Substitutions in an antibody Fv against neogenin

The target is a fibronectin type-III domain of mouse neogenin: PPKDVTVVSKEGKPRTIIVNWQPPSEANGKITGYIIYYSTDVNAEIHDWVIEPVVGNRLTHQIQELTLDTPYYFKIQARNSKGMGPMSEAVQFRTPKA

The starting Fv, numbered sequentially along each chain: VH: QVQLVESGGGVVQPGRSLRLSCAASGFTFSKYDMHWVRQTPDRGLEWVAIIRSDGGEKFYADSVKGRFTISRDNYKNTLYLQMNSLRAEDTAVYFCARARAPNELYSPLGYWGQGTLVTVSS VL: DIQMTQSPSTLSASVGDRVTITCRASQSIDFNLAWYQQKPGKAPKLLIYKAFILWTGVPSRFSGSGSGTEFTLTISGLQPDDFVTYYCLQDYSPLTFGQGTKVEIK

Predicted structure:
């Protein structure tokens, strides 16, 4: 799975977060991209999470228009020529109040 | 089972009004943004409007802005489209549709109703 | 507005064929493209979203690819029920649909 996943608020934009990560230690083929999943319900089935694909060599991504003062959960997986890698552990981040 | 059932379509004269309803069941209605999309045989599919899950923000296609109003009642699990000043070009089958996931503005539309026909003619 | 152009408008094929439908956006929409199937008299059915992710319950013979401005839907091993109309949709901004591609038998 991707490692060192962090989520922070964008300065001056409380509804916007920035997700950062590092490539997985074990790559079985060339990584072609990443998929970020997020939800307010950690127990929801993964296909009900919001899905954000990211192009191949990026290790950062911005998500906008989130609800204030709300806990969000984030997971990331790498995508390569053989398919999808394992999903990271969920990272919780609560958006700030206004 | 996610179900969306439209009603309120019919034949009306130009300049008149019509209100469409969409009854929702099988999911937590208040968590999802809802849309109206219309379709004609010669113009295809056209997005009409979106209302955010809490009813706060609404957005419209330019072709209907100022004439149509989208609304929702989260207690009755019902989506509405008030269509005023109807024109012949508003003739279409109107579908209500749900975003595939919560918290995603301009989401793919994962669930659609059967549609209701609106005919605007003299 | 982002314009979506599908090609071809009509495609003739036989059961078992592999076919490809293309959709082009007037500006980059990243991965924000969905594919729909519509049978006559029915509502559209979501097949693929985010350019390449299969919607729940959709057979694996459907696949999608592309990013930015050019996208493809591939149907490997056409089945009798696949001879219907397909639409692309961009969801990067207020939604716009392609004009449709009708897949006809033979």
């Amino acid at each position: 799975p991707p490692k060192d996943v962090t989520v922070v608020s964008k300065e001056g934009k409380p509804r916007t977060i920035i997700v950062n990560w590092q490539p997985p230690s074990e790559a079985n083929g060339k990584i072609t991209g990443y998929i970020i999943y997020y939800s307010t319900d950690v127990n929801a089935e993964i296909h009900d999470w919001v899905i954000e694909p990211v192009v191949g060599n990026r290790l950062t991504h911005q998500i906008q228009e989130l609800t204030l003062d709300t806990p969000y959960y984030f997971k990331i997986q790498a995508r390569n020529s053989k398919g999808m890698g394992p999903m990271s552990e969920a990272v919780q981040f609560r958006t700030p109040k206004a | 089972q996610v179900q969306l059932v439209e009603s309120g379509g019919g034949v009306v004269q130009p300049g008149r009004s019509l209100r469409l309803s969409c009854a929702a069941s099988g999911f937590t209605f208040s968590k999802y943004d809802m849309h109206w999309v219309r379709q004609t045989p010669d113009r295809g599919l056209e997005w009409v409007a979106i209302i955010r899950s809490d009813g706060g923000e609404k957005f419209y296609a330019d072709s209907v802005k100022g004439r149509f109003t989208i609304s929702r009642d989260n207690y009755k699990n019902t989506l509405y489209l008030q269509m005023n000043s109807l024109r012949a070009e508003d003739t279409a089958v109107y579908f209500c549709a749900r975003a595939r996931a919560p918290n995603e503005l301009y989401s793919p539309l994962g669930y659609w109703g059967q549609g209701t026909l609106v005919t605007v003619s003299s | 507005d982002i314009q979506m152009t599908q090609s071809p408008s009509t495609l003739s094929a036989s059961v078992g064929d592999r076919v490809t439908i293309t959709c082009r956006a007037s500006q980059s929409i990243d991965f924000n493209l969905a594919w729909y199937q519509q049978k006559p008299g029915k509502a559209p059915k979501l097949l693929i979203y985010k350019a390449f992710i299969l919607w729940t319950g959709v057979p694996s013979r459907f696949s999608g690819s592309g990013s930015g401005t050019e996208f493809t839907l591939t149907i490997s091993g056409l089945q009798p029920d696949d001879f219907v109309t397909y639409y692309c949709l961009q969801d990067y901004s207020p939604l716009t649909f392609g004009q449709g591609t009708k897949v006809e038998i033979k």

Every structure and effect on binding described here comes from computation, not experiment.

1. Q: What is your call on heavy-chain Arg100Gln with light-chain Ile53Leu and Pro94Ser: keep, cut, or indifferent? A: Cut; predicted binding worsens greatly. In the parent sequence, Arg100 hydrogen-bonds to the backbone of target His47 and Trp49, and both it and Ile53 rest against target Ile51. Pro94 has no lasting contact. The mutant cannot be placed reliably on the target, so the cause stays open.

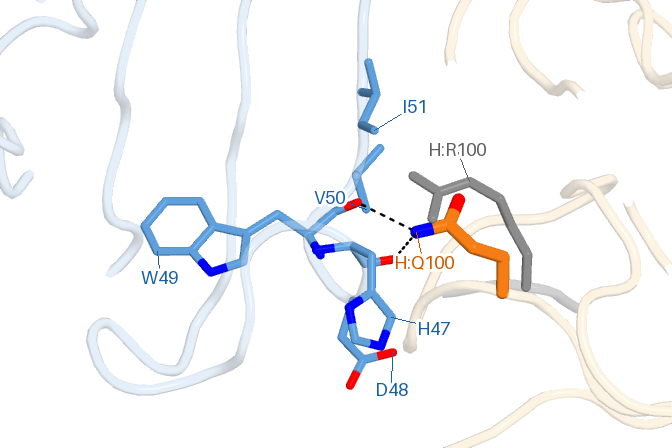
Heavy-chain Arg100Gln, with the old side chain gray, the new one orange, and target His47 through Ile51 blue. Dashes in these pictures mark polar contacts in a single prediction; a bond that most other predictions lack is treated as absent in the text.

2. Q: Would light-chain Tyr49Phe with Lys50Leu make a stronger or weaker candidate? A: Much weaker, the prediction suggests. Tyr49 lies against target Ile51 and Lys50 against target Pro53. Removing a hydroxyl and a charge might seem to suit these nonpolar partners, yet no dependable complex emerges.

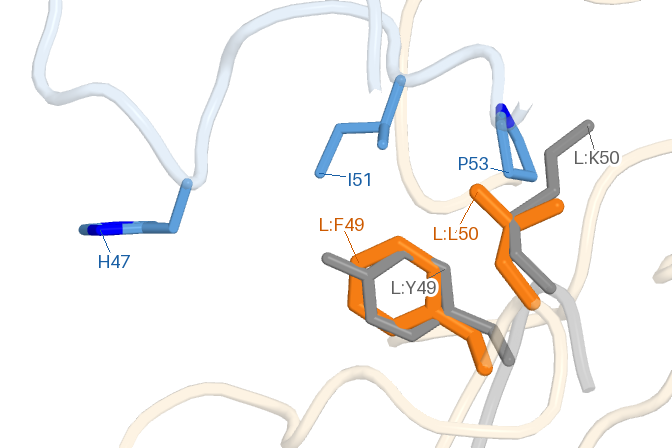
Light-chain Lys50Leu and Tyr49Phe beside target His47, Ile51 and Pro53.

3. Q: How would you rate heavy-chain Arg100Lys with Glu104Asp? A: Very harmful to modelled binding, most likely. Both charges survive, but the binding mode becomes uncertain. Lysine may fail to reproduce arginine's hydrogen bonds to the target backbone, or the shorter aspartate may lose glutamate's contact with target Val50.

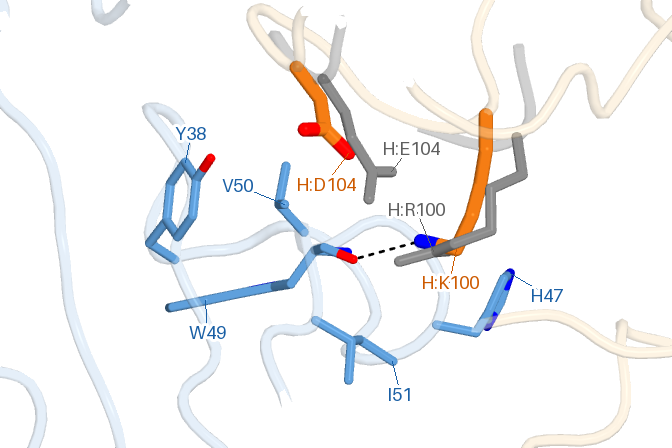
Heavy-chain Arg100Lys and Glu104Asp near target His47, Trp49, Val50 and Ile51.

4. Q: Does binding get worse or better with heavy-chain Glu104Gln and light-chain Lys50Ile? A: Far worse, by prediction. The residues touching target Val50 and Pro53 both lose their charge, and no convincing arrangement remains. Light-chain Lys50 has now changed in two failing mutants, though never alone.

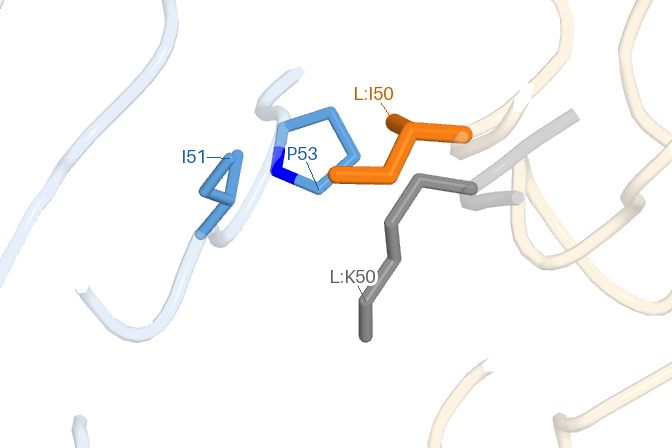
Light-chain Lys50Ile beside target Ile51 and Pro53.

5. Q: Could light-chain Tyr49Asp with Phe52Glu cost the binder some grip? A: Yes, the predicted grip loosens sharply. Tyr49 covers target Ile51, while Phe52 spans target Ile35, Pro53 and Arg79. There is no trustworthy mutant structure, but burying two carboxylates against this largely hydrophobic surface is probably costly.

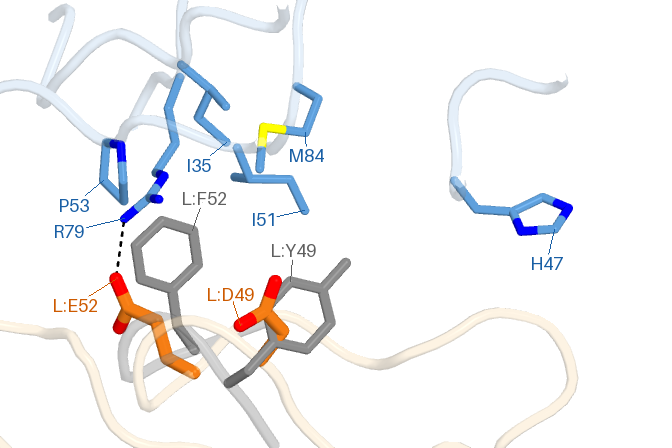
Light-chain Phe52Glu and Tyr49Asp near target Ile35, Ile51, Pro53 and Arg79.

6. Q: Keep, cut, or indifferent: heavy-chain Asn103Gln with light-chain Tyr49His and Ile53Lys? A: Cut; computed binding falls steeply. Asn103 only grazes the target around Thr40, Thr67 and Tyr72, whereas Tyr49 and Ile53 both press on target Ile51. More polar neighbours may suit that isoleucine poorly, although the model is too uncertain to show it.

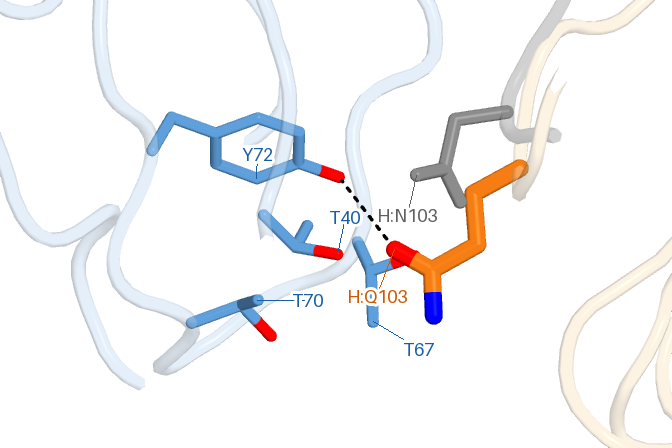
Heavy-chain Asn103Gln near target Thr40, Thr67, Thr70 and Tyr72.

7. Q: Is the candidate stronger or weaker with heavy-chain Pro102Tyr and Asn103Phe? A: Weaker, the model suggests. These CDR-H3 positions go from glancing contacts to real packing, Tyr102 against target Asp48 and Phe103 against target Thr40. Closer contact need not help, and large rings may be a poor match for these polar partners.

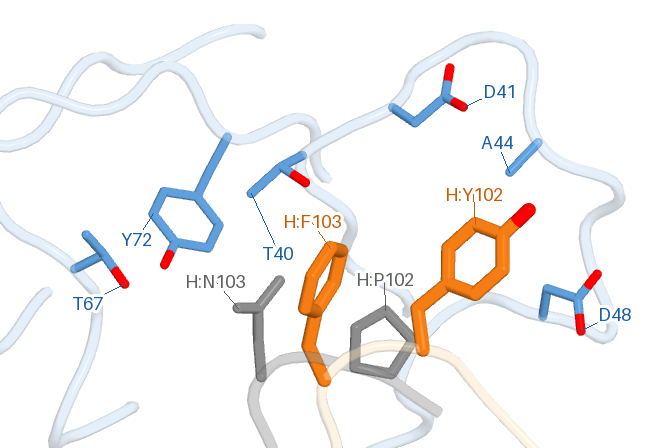
Heavy-chain Asn103Phe and Pro102Tyr near target Thr40, Asp48, Thr67 and Tyr72.

8. Q: How do you rate heavy-chain Ala101Trp with light-chain Tyr49Met and Phe52Tyr? A: Harmful to predicted binding. Trp101 stretches along target Trp49, Val50 and Ile51 and hydrogen-bonds to the Trp49 backbone, but heavy-chain Arg100 loses its own bond there. Met49 scarcely reaches target Ile51, and Tyr52 gains a hydrogen bond to target Arg79 while leaving Ile35. The losses apparently outweigh the gains.

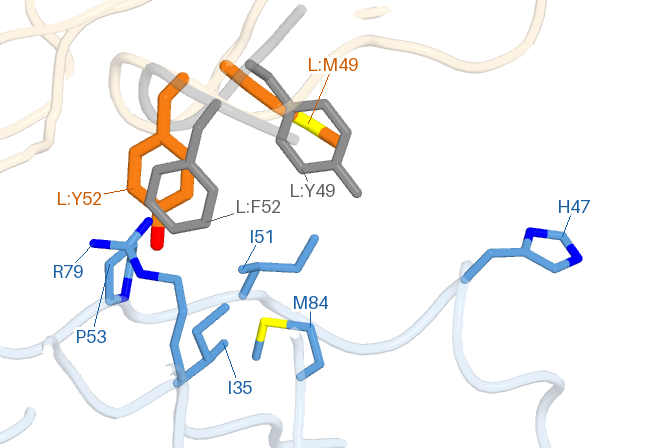
Light-chain Phe52Tyr and Tyr49Met near target Ile35, Ile51, Pro53 and Arg79.

9. Q: Can you tell whether binding gets worse or better with heavy-chain Arg100Gln, Pro102Ile and Glu104Lys? A: Better, by prediction, and this becomes the parent sequence. Gln100 keeps the bonds to the backbone of target His47 and Trp49, and Lys104 still meets target Val50. Ile102 forms a backbone-to-backbone hydrogen bond with target Asp48, plausibly because it has the amide hydrogen that proline lacks. Heavy-chain Tyr32 now also bonds to Asp48, and heavy-chain Lys31 forms a salt bridge with target Asp41. No single substitution can take the credit.

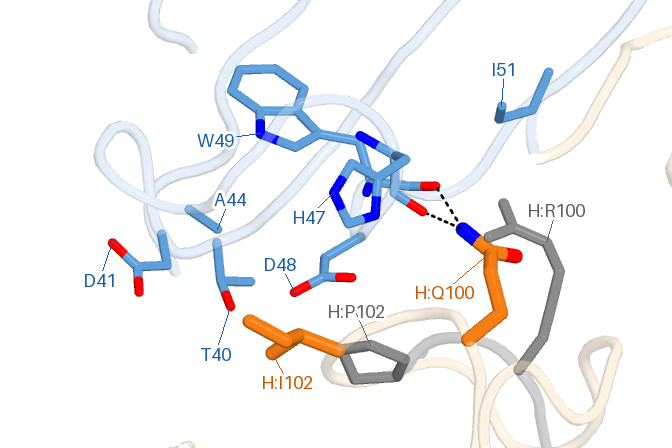
Heavy-chain Arg100Gln and Pro102Ile near target Asp41, His47, Asp48 and Trp49.

10. Q: Could heavy-chain Asn103Thr with light-chain Tyr49Phe cost some grip? A: Yes, the modelled grip loosens. The two positions still touch target Thr40 and Ile51, respectively, but light-chain Ile53 loses target Ile51 and light-chain Thr56 loses target His47. A new salt bridge from heavy-chain Lys104 to target Glu52 seems insufficient compensation.

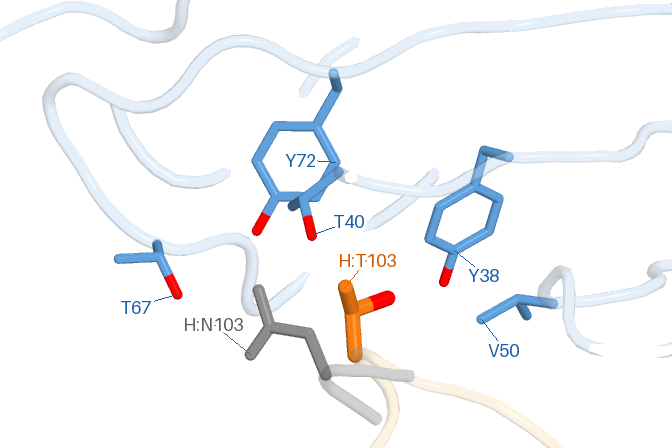
Heavy-chain Asn103Thr near target Tyr38, Thr40, Thr67 and Tyr72.

11. Q: What is your call on heavy-chain Ala101Ser and Lys104Leu with light-chain Phe52Met? A: Cut; expected binding is far worse. Ala101 and Lys104 both contact target Val50, and Phe52 sits among target Ile35, Pro53, Arg79 and Met84. Either patch could be disturbed, and without a credible bound structure we cannot tell which.

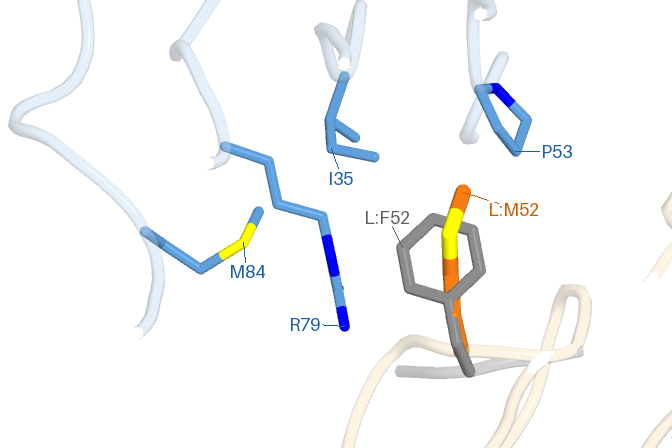
Light-chain Phe52Met near target Ile35, Pro53, Arg79 and Met84.

12. Q: Would heavy-chain Gln100Tyr and Tyr111Leu give a stronger or weaker candidate? A: Much weaker in the prediction, with no settled placement. Tyr111 only brushes target His47, so suspicion falls on position 100, where a bulky ring may be unable to make glutamine's bonds to the target backbone.

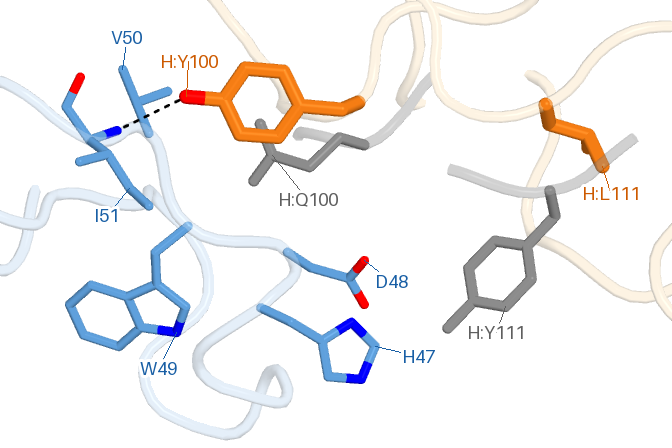
Heavy-chain Gln100Tyr and Tyr111Leu beside target His47 through Ile51.

13. Q: How would you rate heavy-chain Tyr32Trp and Arg98Leu with light-chain Phe52Leu? A: Severely harmful to computed binding. Target Asp48 normally receives a hydrogen bond from Tyr32 and a salt bridge from Arg98. Removing that hydroxyl and charge, along with the ring over target Pro53, probably undermines both patches, though the mutant's contacts cannot be resolved.

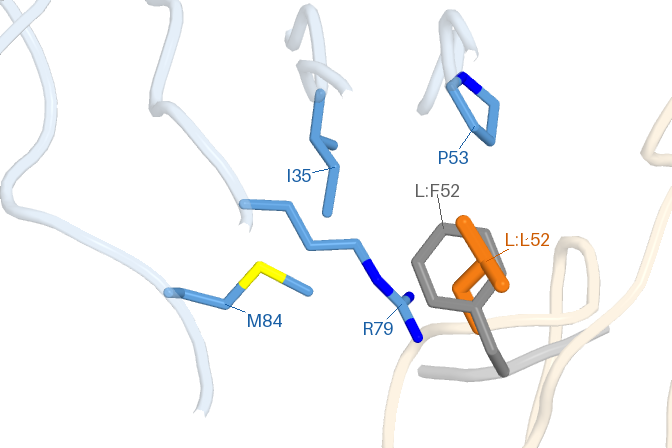
Light-chain Phe52Leu near target Ile35, Pro53, Arg79 and Met84.

14. Q: Is binding worse or better with heavy-chain Ile102Pro and light-chain Phe31Ser and Phe52Tyr? A: Worse, the model predicts. With proline restored, the backbone bond to target Asp48 disappears, as does heavy-chain Tyr32's hold on that residue. Ser31 gives up target Pro53 and Val55, and Tyr52 only skims Pro53. Some new heavy-chain packing elsewhere apparently cannot make up the difference.

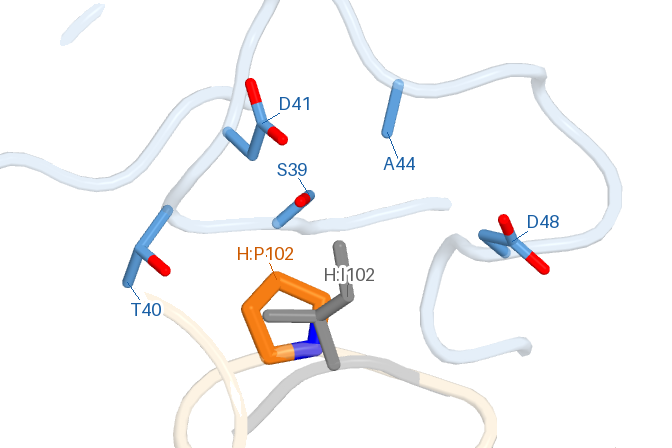
Heavy-chain Ile102Pro near target Ser39, Thr40, Asp41 and Asp48.

15. Q: Could heavy-chain Pro108Ala with light-chain Thr56Tyr cost the binder some grip? A: No, the predicted grip tightens, and both substitutions join the parent sequence. Tyr56 lies against target His47 as threonine did, perhaps offering the imidazole a broader surface. Position 108 has no stable target contact before or after, but alanine could alter the shape of CDR-H3, so either change may contribute.

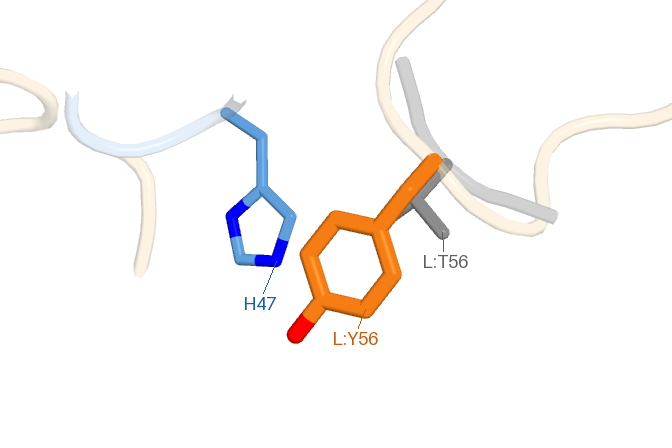
Light-chain Thr56Tyr beside target His47.

16. Q: Keep, cut, or indifferent: light-chain Phe31Leu, Tyr49Ala and Tyr56Glu? A: Indifferent; predicted binding is about flat, and the parent sequence stays. Leu31 retains target Pro53 but loses Val55, while Glu56 trades packing for a hydrogen bond to target His47. Ala49 and light-chain Ile53 come away from target Ile51, but light-chain Trp55 now covers it, which may compensate.

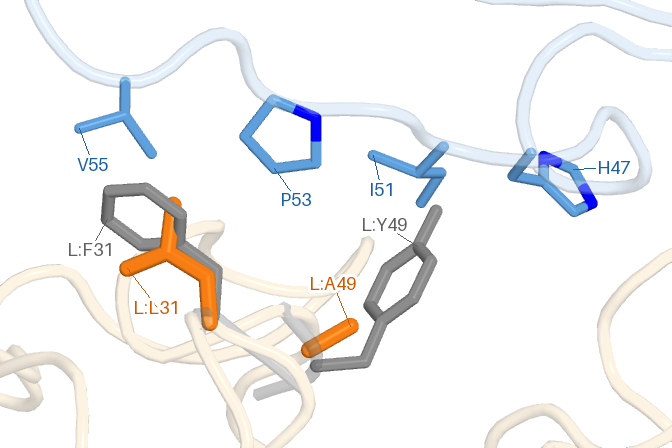
Light-chain Phe31Leu and Tyr49Ala near target His47, Ile51, Pro53 and Val55.

The best design is mutant 15, carrying heavy-chain Arg100Gln, Pro102Ile, Glu104Lys and Pro108Ala with light-chain Thr56Tyr. It is predicted to bind far better than the starting Fv, with moderate confidence in the modelled interface.

Its sequence: VH: QVQLVESGGGVVQPGRSLRLSCAASGFTFSKYDMHWVRQTPDRGLEWVAIIRSDGGEKFYADSVKGRFTISRDNYKNTLYLQMNSLRAEDTAVYFCARAQAINKLYSALGYWGQGTLVTVSS VL: DIQMTQSPSTLSASVGDRVTITCRASQSIDFNLAWYQQKPGKAPKLLIYKAFILWYGVPSRFSGSGSGTEFTLTISGLQPDDFVTYYCLQDYSPLTFGQGTKVEIK

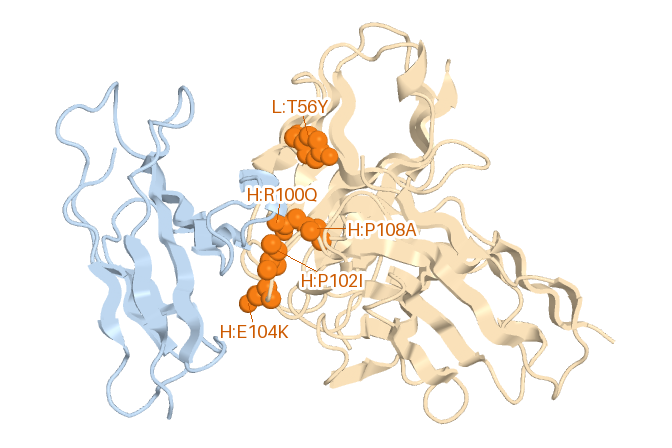
The final complex, with the target pale blue, the binder pale orange, and side chains that differ from the start as orange spheres.

The predictions favor a heavy chain that meets this target largely through polar bonds. Position 100 needs a hydrogen-bonding side chain, such as glutamine, that reaches the backbone of target His47 and Trp49. Heavy-chain Tyr32, Arg98 and the Ile102 backbone surround target Asp48, while Lys31 pairs with target Asp41. Heavy-chain Asn103 bonds to target Thr67 and Tyr72, and Ala101 and Lys104 cover target Val50.

From the light chain, they favor mostly aromatic and aliphatic cover: Phe31, Lys50, Phe52 and Ile53 over target Ile35, Ile51 and Pro53, with Trp55 and Tyr56 against target His47. Light-chain positions 31, 49 and 56 show some latitude when changed together.

The predictions argue against paired acids on the hydrophobic patch, paired aromatic rings at heavy-chain 102 and 103, and stripping target Asp48 of its partners. Every mutant that replaces light-chain Lys50, light-chain Phe52 or heavy-chain Asn103 also fares worse, although none tests those substitutions alone.